Client: A methionine on a strand of my target, phosphopantetheine adenylyltransferase from Natranaerobius thermophilus, sits against both a strand and a helix of my 88-residue minibinder.

The target is: MKTVIYPGSFDPPTNGHLDIIQRAARVFDKVIVAVLNNPEKNPMFTVAERRKMLEMITKEYANVEIDDFNGLLVDYVREKQVSIVIKGLRAISDFENEMQMALTNRKLAPDIETIFMMTNHKCSFLSSSVVKEVVAFDGCIEGLVPEQIQDYIIEKRNSQRK

The starting binder is: DEFFDRFALLIVRIHTDEDGNLDVKPRALLYDFEDEGDLIMAKEFLQKFAEWIERNFPDDPNFEENVEEIEEALEELTEARVRRRRRR

The predicted pose of the binder on its target:
């Protein structure tokens, strides 16, 4: 049985994230999608809200579990007794940063393997930051995030304006 | 490894061997490529990865093996057109 961890902020989840989750769910026996609780960030959504959105978009995948963690990724992965971490490669411009992070993780935990998965090319420029920027200017987020969470994201923006 | 054969697009493994050297196991999985754009992007990432190894690890004792693994993955992408691998 092969279990993997897909960590991220998911603030909010995007179609790029869902693409990786779907592909991983076909390949691995269990996929743990783990929301990073990073207090240094100023997220649009709470951890609970991000978990809810992830649950909404992954409920049809019986082998996908939603979790959250704080602290170092390598400590969480060891606590879960998992040896494989998935990272997405979405754009050529992200390549150098992703490789540098992988080198850092191998130094901290050489027994943990990082597997990079490429997203669908149509998602190559898509990030949570792009989604937040588009929604802040009342832009259309159709095609950027899964349908199931579009209204949730729009309603969050509206509540923050008040 | 059978789970890698089922995987979509591109897997790149970053690992440190017991001597502290770079150990790379890139695999291009064409199992669920949906169109030529995915294939083109996978080739571009593998080419960037080879350039990155040449730039950052030219003296790594595993250099030739790591580059050869990438070249093998590029060849797999070239030989395994999505239609042929999925529809044969």
């Amino acid at each position: 049985m092969k279990t993997v961890i897909y960590p991220g902020s998911f603030d909010p989840p995007t179609n790029g994230h869902l693409d990786i989750i779907q592909r991983a769910a076909r390949v691995f026996d269990k996929v743990i999608v783990a929301v990073l609780n990073n207090p240094e960030k100023n997220p649009m959504f709470t951890v609970a809200e991000r978990r809810k959105m992830l649950e909404m978009i992954t409920k049809e995948y019986a082998n996908v579990e939603i979790d959250d963690f704080n602290g170092l990724l390598v400590d969480y992965v060891r606590e879960k007794q998992v040896s494989i971490v998935i990272k997405g490669l979405r754009a050529i411009s992200d390549f150098e940063n992703e490789m540098q992070m992988a080198l850092t993780n191998r130094k901290l935990a050489p027994d943990i393997e990082t597997i990079f998965m490429m997203t669908n090319h149509k998602c190559s420029f898509l990030s949570s930051s792009v989604v937040k920027e588009v929604v802040a200017f009342d832009g259309c987020i159709e095609g950027l995030v899964p349908e199931q969470i579009q209204d949730y994201i729009i309603e969050k923006r509206n509540s923050q304006r008040k | 490894d059978e789970f890698f054969d089922r995987f979509a697009l591109l897997i790149v493994r970053i690992h440190t061997d017991e001597d502290g050297n770079l150990d790379v196991k890139p695999r291009a999985l064409l199992y669920d490529f949906e169109d030529e754009g995915d294939l083109i992007m996978a080739k571009e990432f593998l080419q960037k990865f080879a350039e990155w190894i040449e730039r950052n690890f030219p003296d790594d004792p595993n250099f030739e093996e790591n580059v050869e693994e990438i070249e093998e993955a590029l060849e797999e992408l070239t030989e395994a057109r999505v239609r042929r691998r999925r529809r044969r």

Consultant: All structures and binding effects here are computed, not measured. Replacements are always in the binder, each made on the best design so far, the parent sequence.

Client: What is your verdict on Val12Ile, Ile14Val and Phe45Ile: a help, a hindrance, or neither?

Consultant: Neither, as predicted, so the parent sequence stays. Val14 loses a backbone hydrogen bond to target Thr114, and the smaller Ile45 loses target Ala91 and Ile92. New contacts, including a hydrogen bond from binder Lys48 to target Ala91, may compensate.

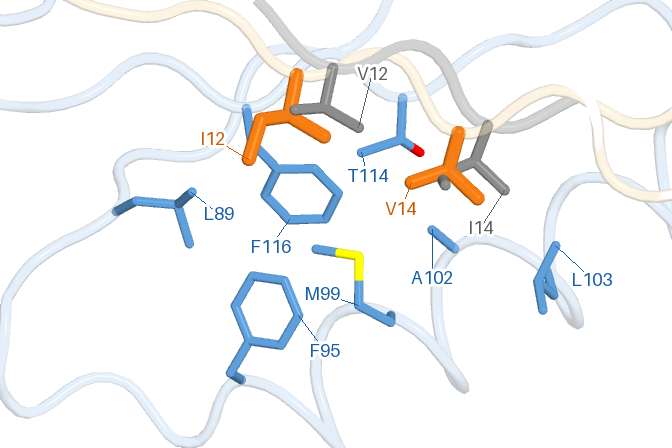
Ile14Val and Val12Ile near target Met99 and Phe116, with old side chains gray, new ones orange and target residues blue. In every panel, a dashed line is a polar contact in that particular model; the text goes by what most predictions agree on, which may be fewer bonds.

Client: Are Phe7Leu, Asp38Tyr and Phe45Tyr favourable for binding?

Consultant: No, they are predicted to be unfavourable. This candidate has no reliable pose. Binder Phe45 lies among target Leu89, Ala91, Ile92 and Met118, a nonpolar patch that may suit a hydroxyl poorly.

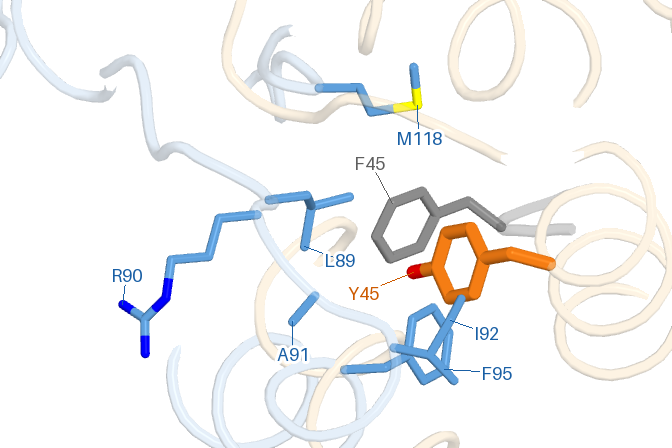
Phe45Tyr laid onto the parent's pose, near target Leu89, Ile92 and Met118.

Client: Would it bind better or worse after Leu10Ala, Leu22Phe and Asp38Arg?

Consultant: Worse, by prediction, and its placement is uncertain. Alanine probably gives up packing on target Met118, while arginine reverses the charge of a side chain that hydrogen-bonds to target His121's backbone.

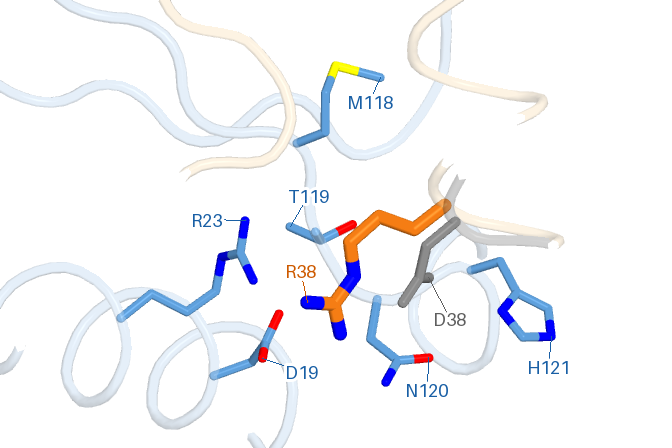
Asp38Arg near target Arg23, Met118 and His121.

Client: Does the Glu2Ile, Val12Ile and Thr16Ser candidate show enhanced affinity?

Consultant: Yes, predicted affinity is enhanced, and it becomes the parent sequence. Ile12 keeps the backbone bond to target Phe116, Ser16 still hydrogen-bonds to target Arg106, and Ile2 has no steady contact. Binder Glu44 and Phe45 gain packing on target Ile92 and Phe95 respectively, though no single replacement can be credited.

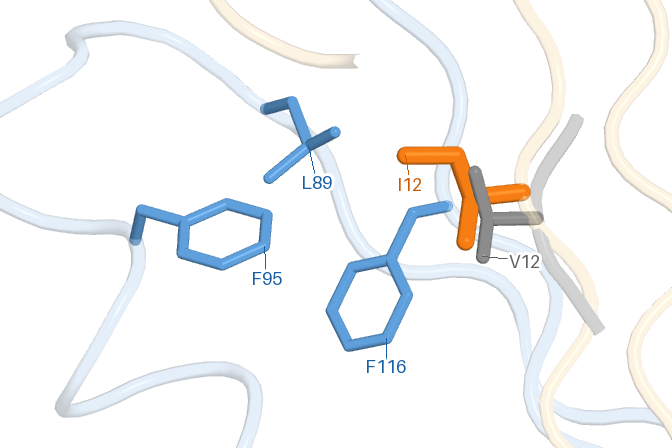
Val12Ile near target Leu89, Phe95 and Phe116.

Client: Are Ile11Met, His15Ser, Asp38Phe and Phe49Ala a help or a hindrance?

Consultant: A predicted help, and all are carried forward. Met11 reaches target Phe28 as well as Ile115 and Met117, while Phe38 puts a ring against target Met118 in place of a charge. That added nonpolar packing may outweigh Ala49 losing target Met99. Ser15 stays against target Glu113.

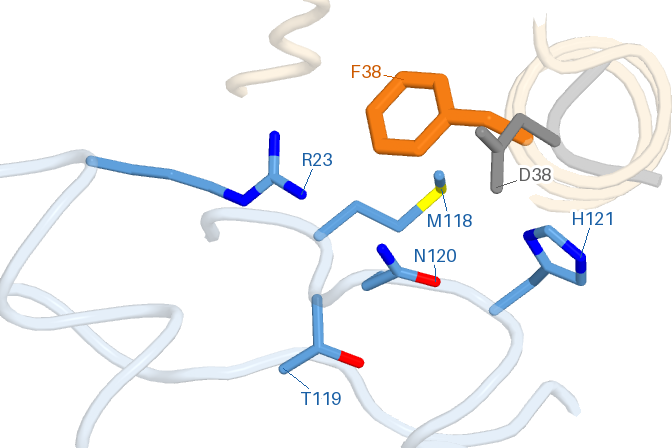
Asp38Phe near target Met118 and His121.

Client: Is the combination Phe3Tyr, Phe7Val, Leu10Thr and Phe45Val favourable?

Consultant: No, it is predicted to be strongly unfavourable, with no dependable pose. Binder Leu10 and Phe45 both cover target Met118, and smaller side chains plausibly leave it exposed. The packing of binder Phe3 and Phe7 on target Arg26 may suffer too.

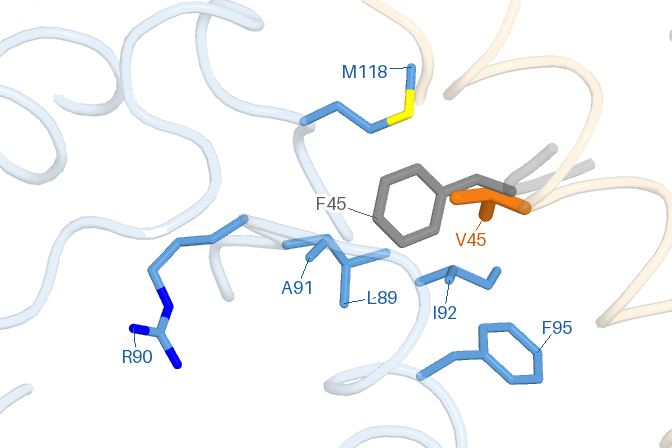
Phe45Val near target Ile92, Phe95 and Met118.

Client: Better or worse after Phe3Tyr, Leu22Pro, Gly37Val and Phe45Trp?

Consultant: Far worse, as modelled. Trp45 keeps the same neighbours, but Tyr3 leaves target Arg26 and binder Met11 loses target Met117. Those losses hardly explain the size of the drop; proline may also disturb the binder's second strand.

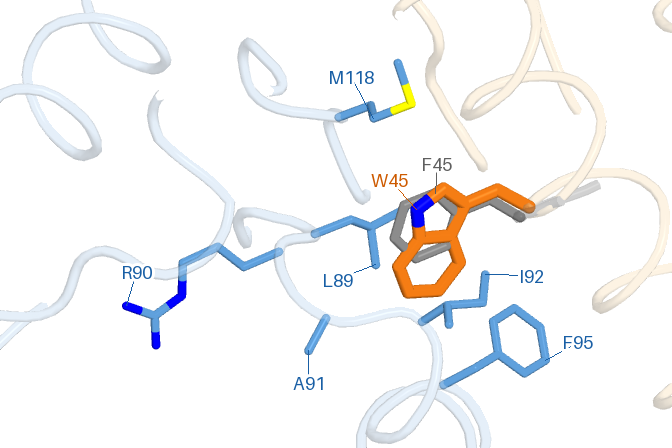
Phe45Trp near target Leu89, Phe95 and Met118.

Client: Do Met11Glu, Arg13Ser, Ser15Glu and Phe57Asp enhance affinity?

Consultant: No, computed affinity is diminished. Glu11 loses target Phe28, and Asp57 loses target Leu103. Ser13 trades a salt bridge with target Glu113 for a hydrogen bond, while Glu15 brings a like charge close to it. The new acids seem poorly matched to these surfaces.

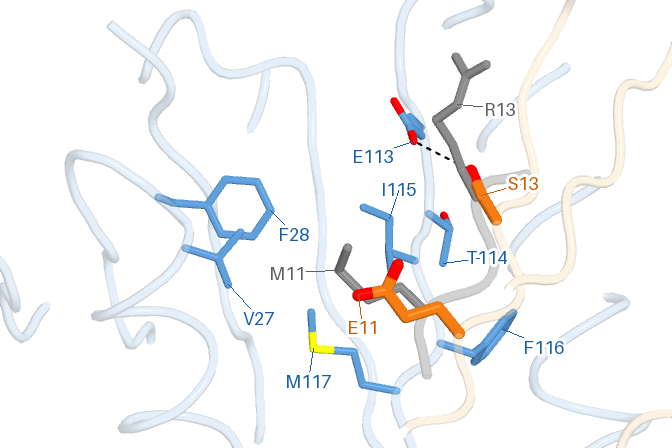
Met11Glu and Arg13Ser near target Phe28, Glu113 and Ile115.

Client: What is your verdict on Leu10Ile, Asn21Gln and Phe57Trp?

Consultant: A large hindrance, by prediction. Ile10 still meets target Met118, Trp57 still meets target Leu103, and Gln21 still only grazes target Arg106. Binder Met11 loses target Phe28, but the contacts leave this result largely unexplained.

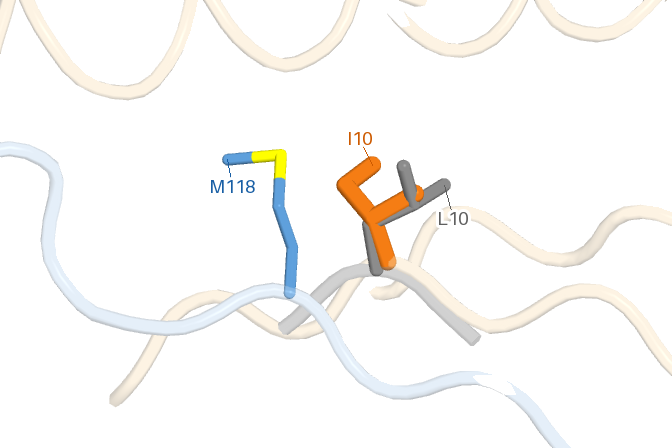
Leu10Ile beside target Met118.

Client: Are Arg13Ser and Lys48Ala favourable?

Consultant: Yes, favourable in the predictions, giving a new parent sequence. Ser13 hydrogen-bonds to target Glu113 in place of the salt bridge, and Ala48 keeps target Phe95 while losing Ile92. Binder Phe7 gains target Val27. The cause is unclear, but that salt bridge looks dispensable.

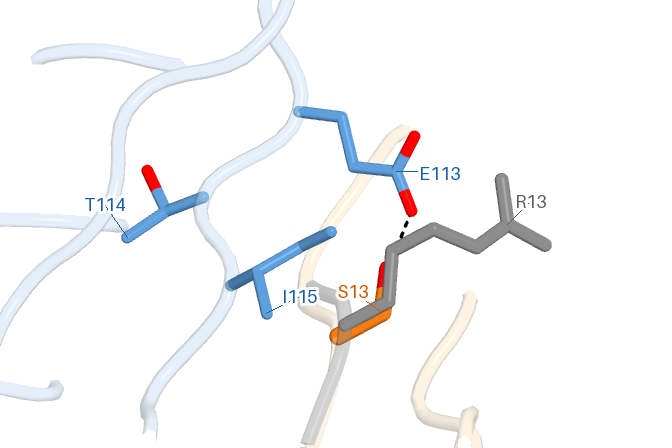
Arg13Ser near target Glu113 and Ile115.

Client: Would it bind better or worse with Ile14Leu, Leu22Lys and Phe57Tyr?

Consultant: Far worse is the prediction, without a trustworthy pose. Leucine may fit differently where binder Ile14 rests on target Met99 and Phe116, and Lys22 would put a positive charge by target Arg106.

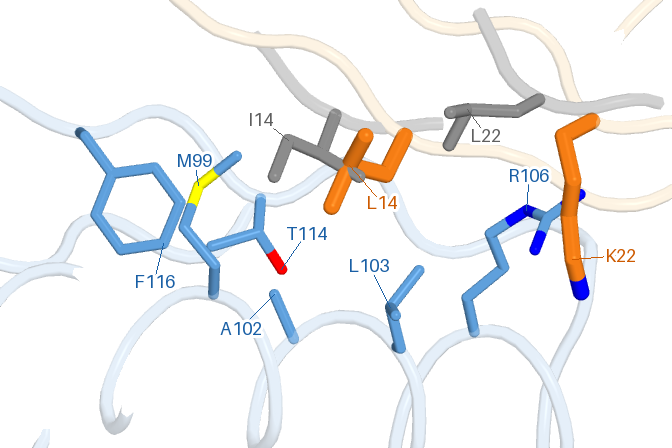
Ile14Leu and Leu22Lys laid onto the parent's pose, near target Met99, Arg106 and Phe116.

Client: Does the Phe4Tyr, Ser13Asp, Gly37Asp and Ala42Asn candidate show enhanced affinity?

Consultant: No, expected affinity is greatly diminished, and no convincing complex emerges. Asp13 could repel target Glu113, and Asn42 would bring a polar amide to where alanine touches target Met118.

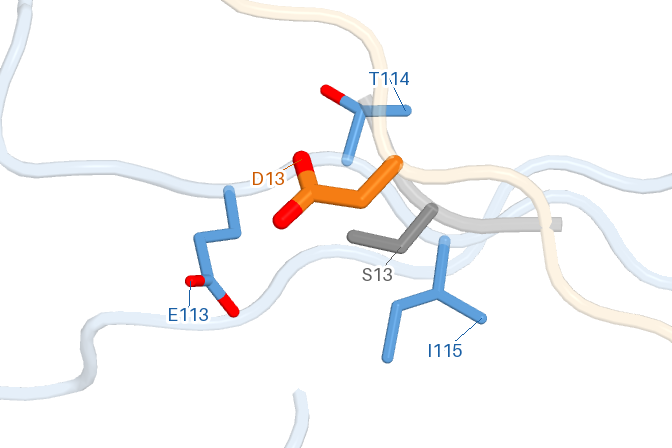
Ser13Asp near target Glu113 and Thr114.

Client: Do Ser16Leu, Gly37Phe and Ala42Trp help or hinder?

Consultant: They hinder greatly, as modelled. Leu16 adds target Leu103, Phe37 settles on target His121, and Trp42 remains on target Met118. However, binder Phe7 and Met11 lose target Val27 and Phe28 respectively, so the extra bulk may shift the binder.

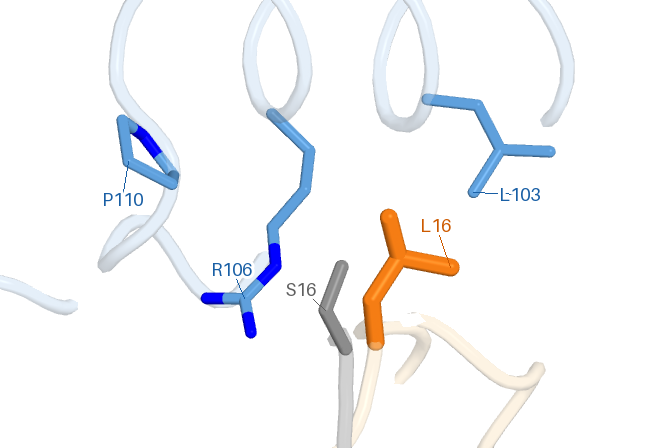
Ser16Leu near target Leu103, Arg106 and Pro110.

Client: Could you say whether Phe4Asp, Ala8Asn and Ile14Val are favourable?

Consultant: Yes, they are predicted to be favourable, and this candidate becomes the parent sequence. Val14 adds target Ala102 and keeps its backbone bond to target Thr114, as Asn8 does to target Arg23. Asp4 leaves target Arg26, while binder Ile2 gains target Asn15, Leu18 and Asp19, suggesting that the opening loop finds a better position.

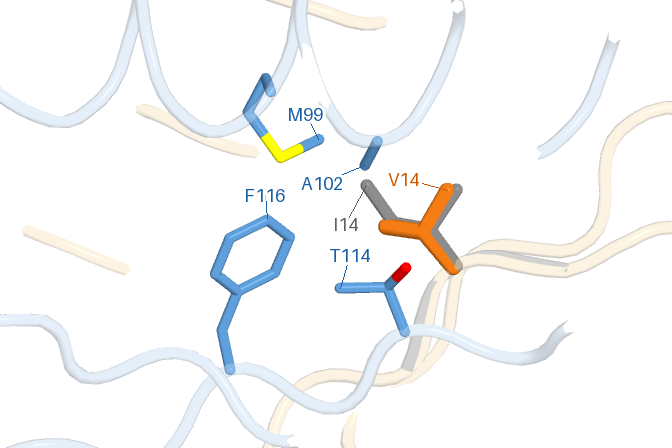
Ile14Val near target Met99, Ala102, Thr114 and Phe116.

Client: Is binding better or worse after Phe3Ile, Leu10Phe and Ser13Leu?

Consultant: Worse, by prediction. The parent's Phe3 lies against target Asp19, Asn120, Lys122 and Cys123; Ile3 holds none of them, and binder Ile2 loses contacts too. Phe10 retains target Met118, but Leu13 cannot offer serine's hydrogen bond to target Glu113. A loosened loop is one plausible cause.

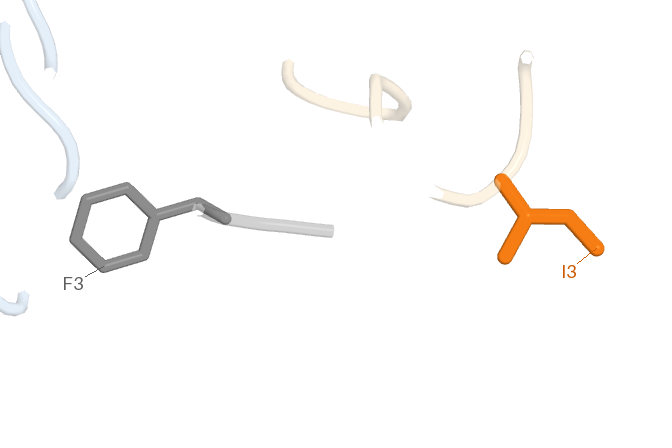
Phe3Ile, with the old binder laid onto the new pose and no target residue close enough to draw.

Client: Which design is best overall?

Consultant: The candidate that adds Phe4Asp, Ala8Asn and Ile14Val. Its modelled interface is confident, and it is predicted to bind far better than the start.

Its sequence is: DIFDDRFNLLMISVSSDEDGNLDVKPRALLYDFEDEGFLIMAKEFLQAAAEWIERNFPDDPNFEENVEEIEEALEELTEARVRRRRRR

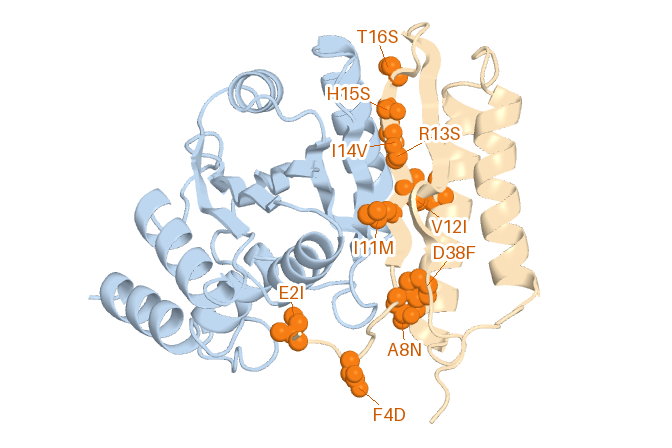
The final complex, with the target pale blue, the binder pale orange and side chains that differ from the start as orange spheres.

Client: What does this target want from a binder?

Consultant: The predictions favour a strand whose positions 10, 12 and 14 pair with the backbone of target Met118, Phe116 and Thr114, with valine or isoleucine at 12 and 14. They favour nonpolar cover from binder Leu10, Phe38, Ala42 and Phe45 around target Met118, Met11 by target Phe28, and Trp52 and Phe57 on target Leu103. At the edges, binder Ile2 and Phe3 rest by target Asp19, and serines at 13 and 16 hydrogen-bond to target Glu113 and Arg106.

Because replacements come in groups, individual blame is an inference. Still, the predictions lean against acids facing target Glu113, polar groups around target Met118, extra bulk at binder positions 37 and 42, and replacing binder Phe3, Leu10 or Phe57.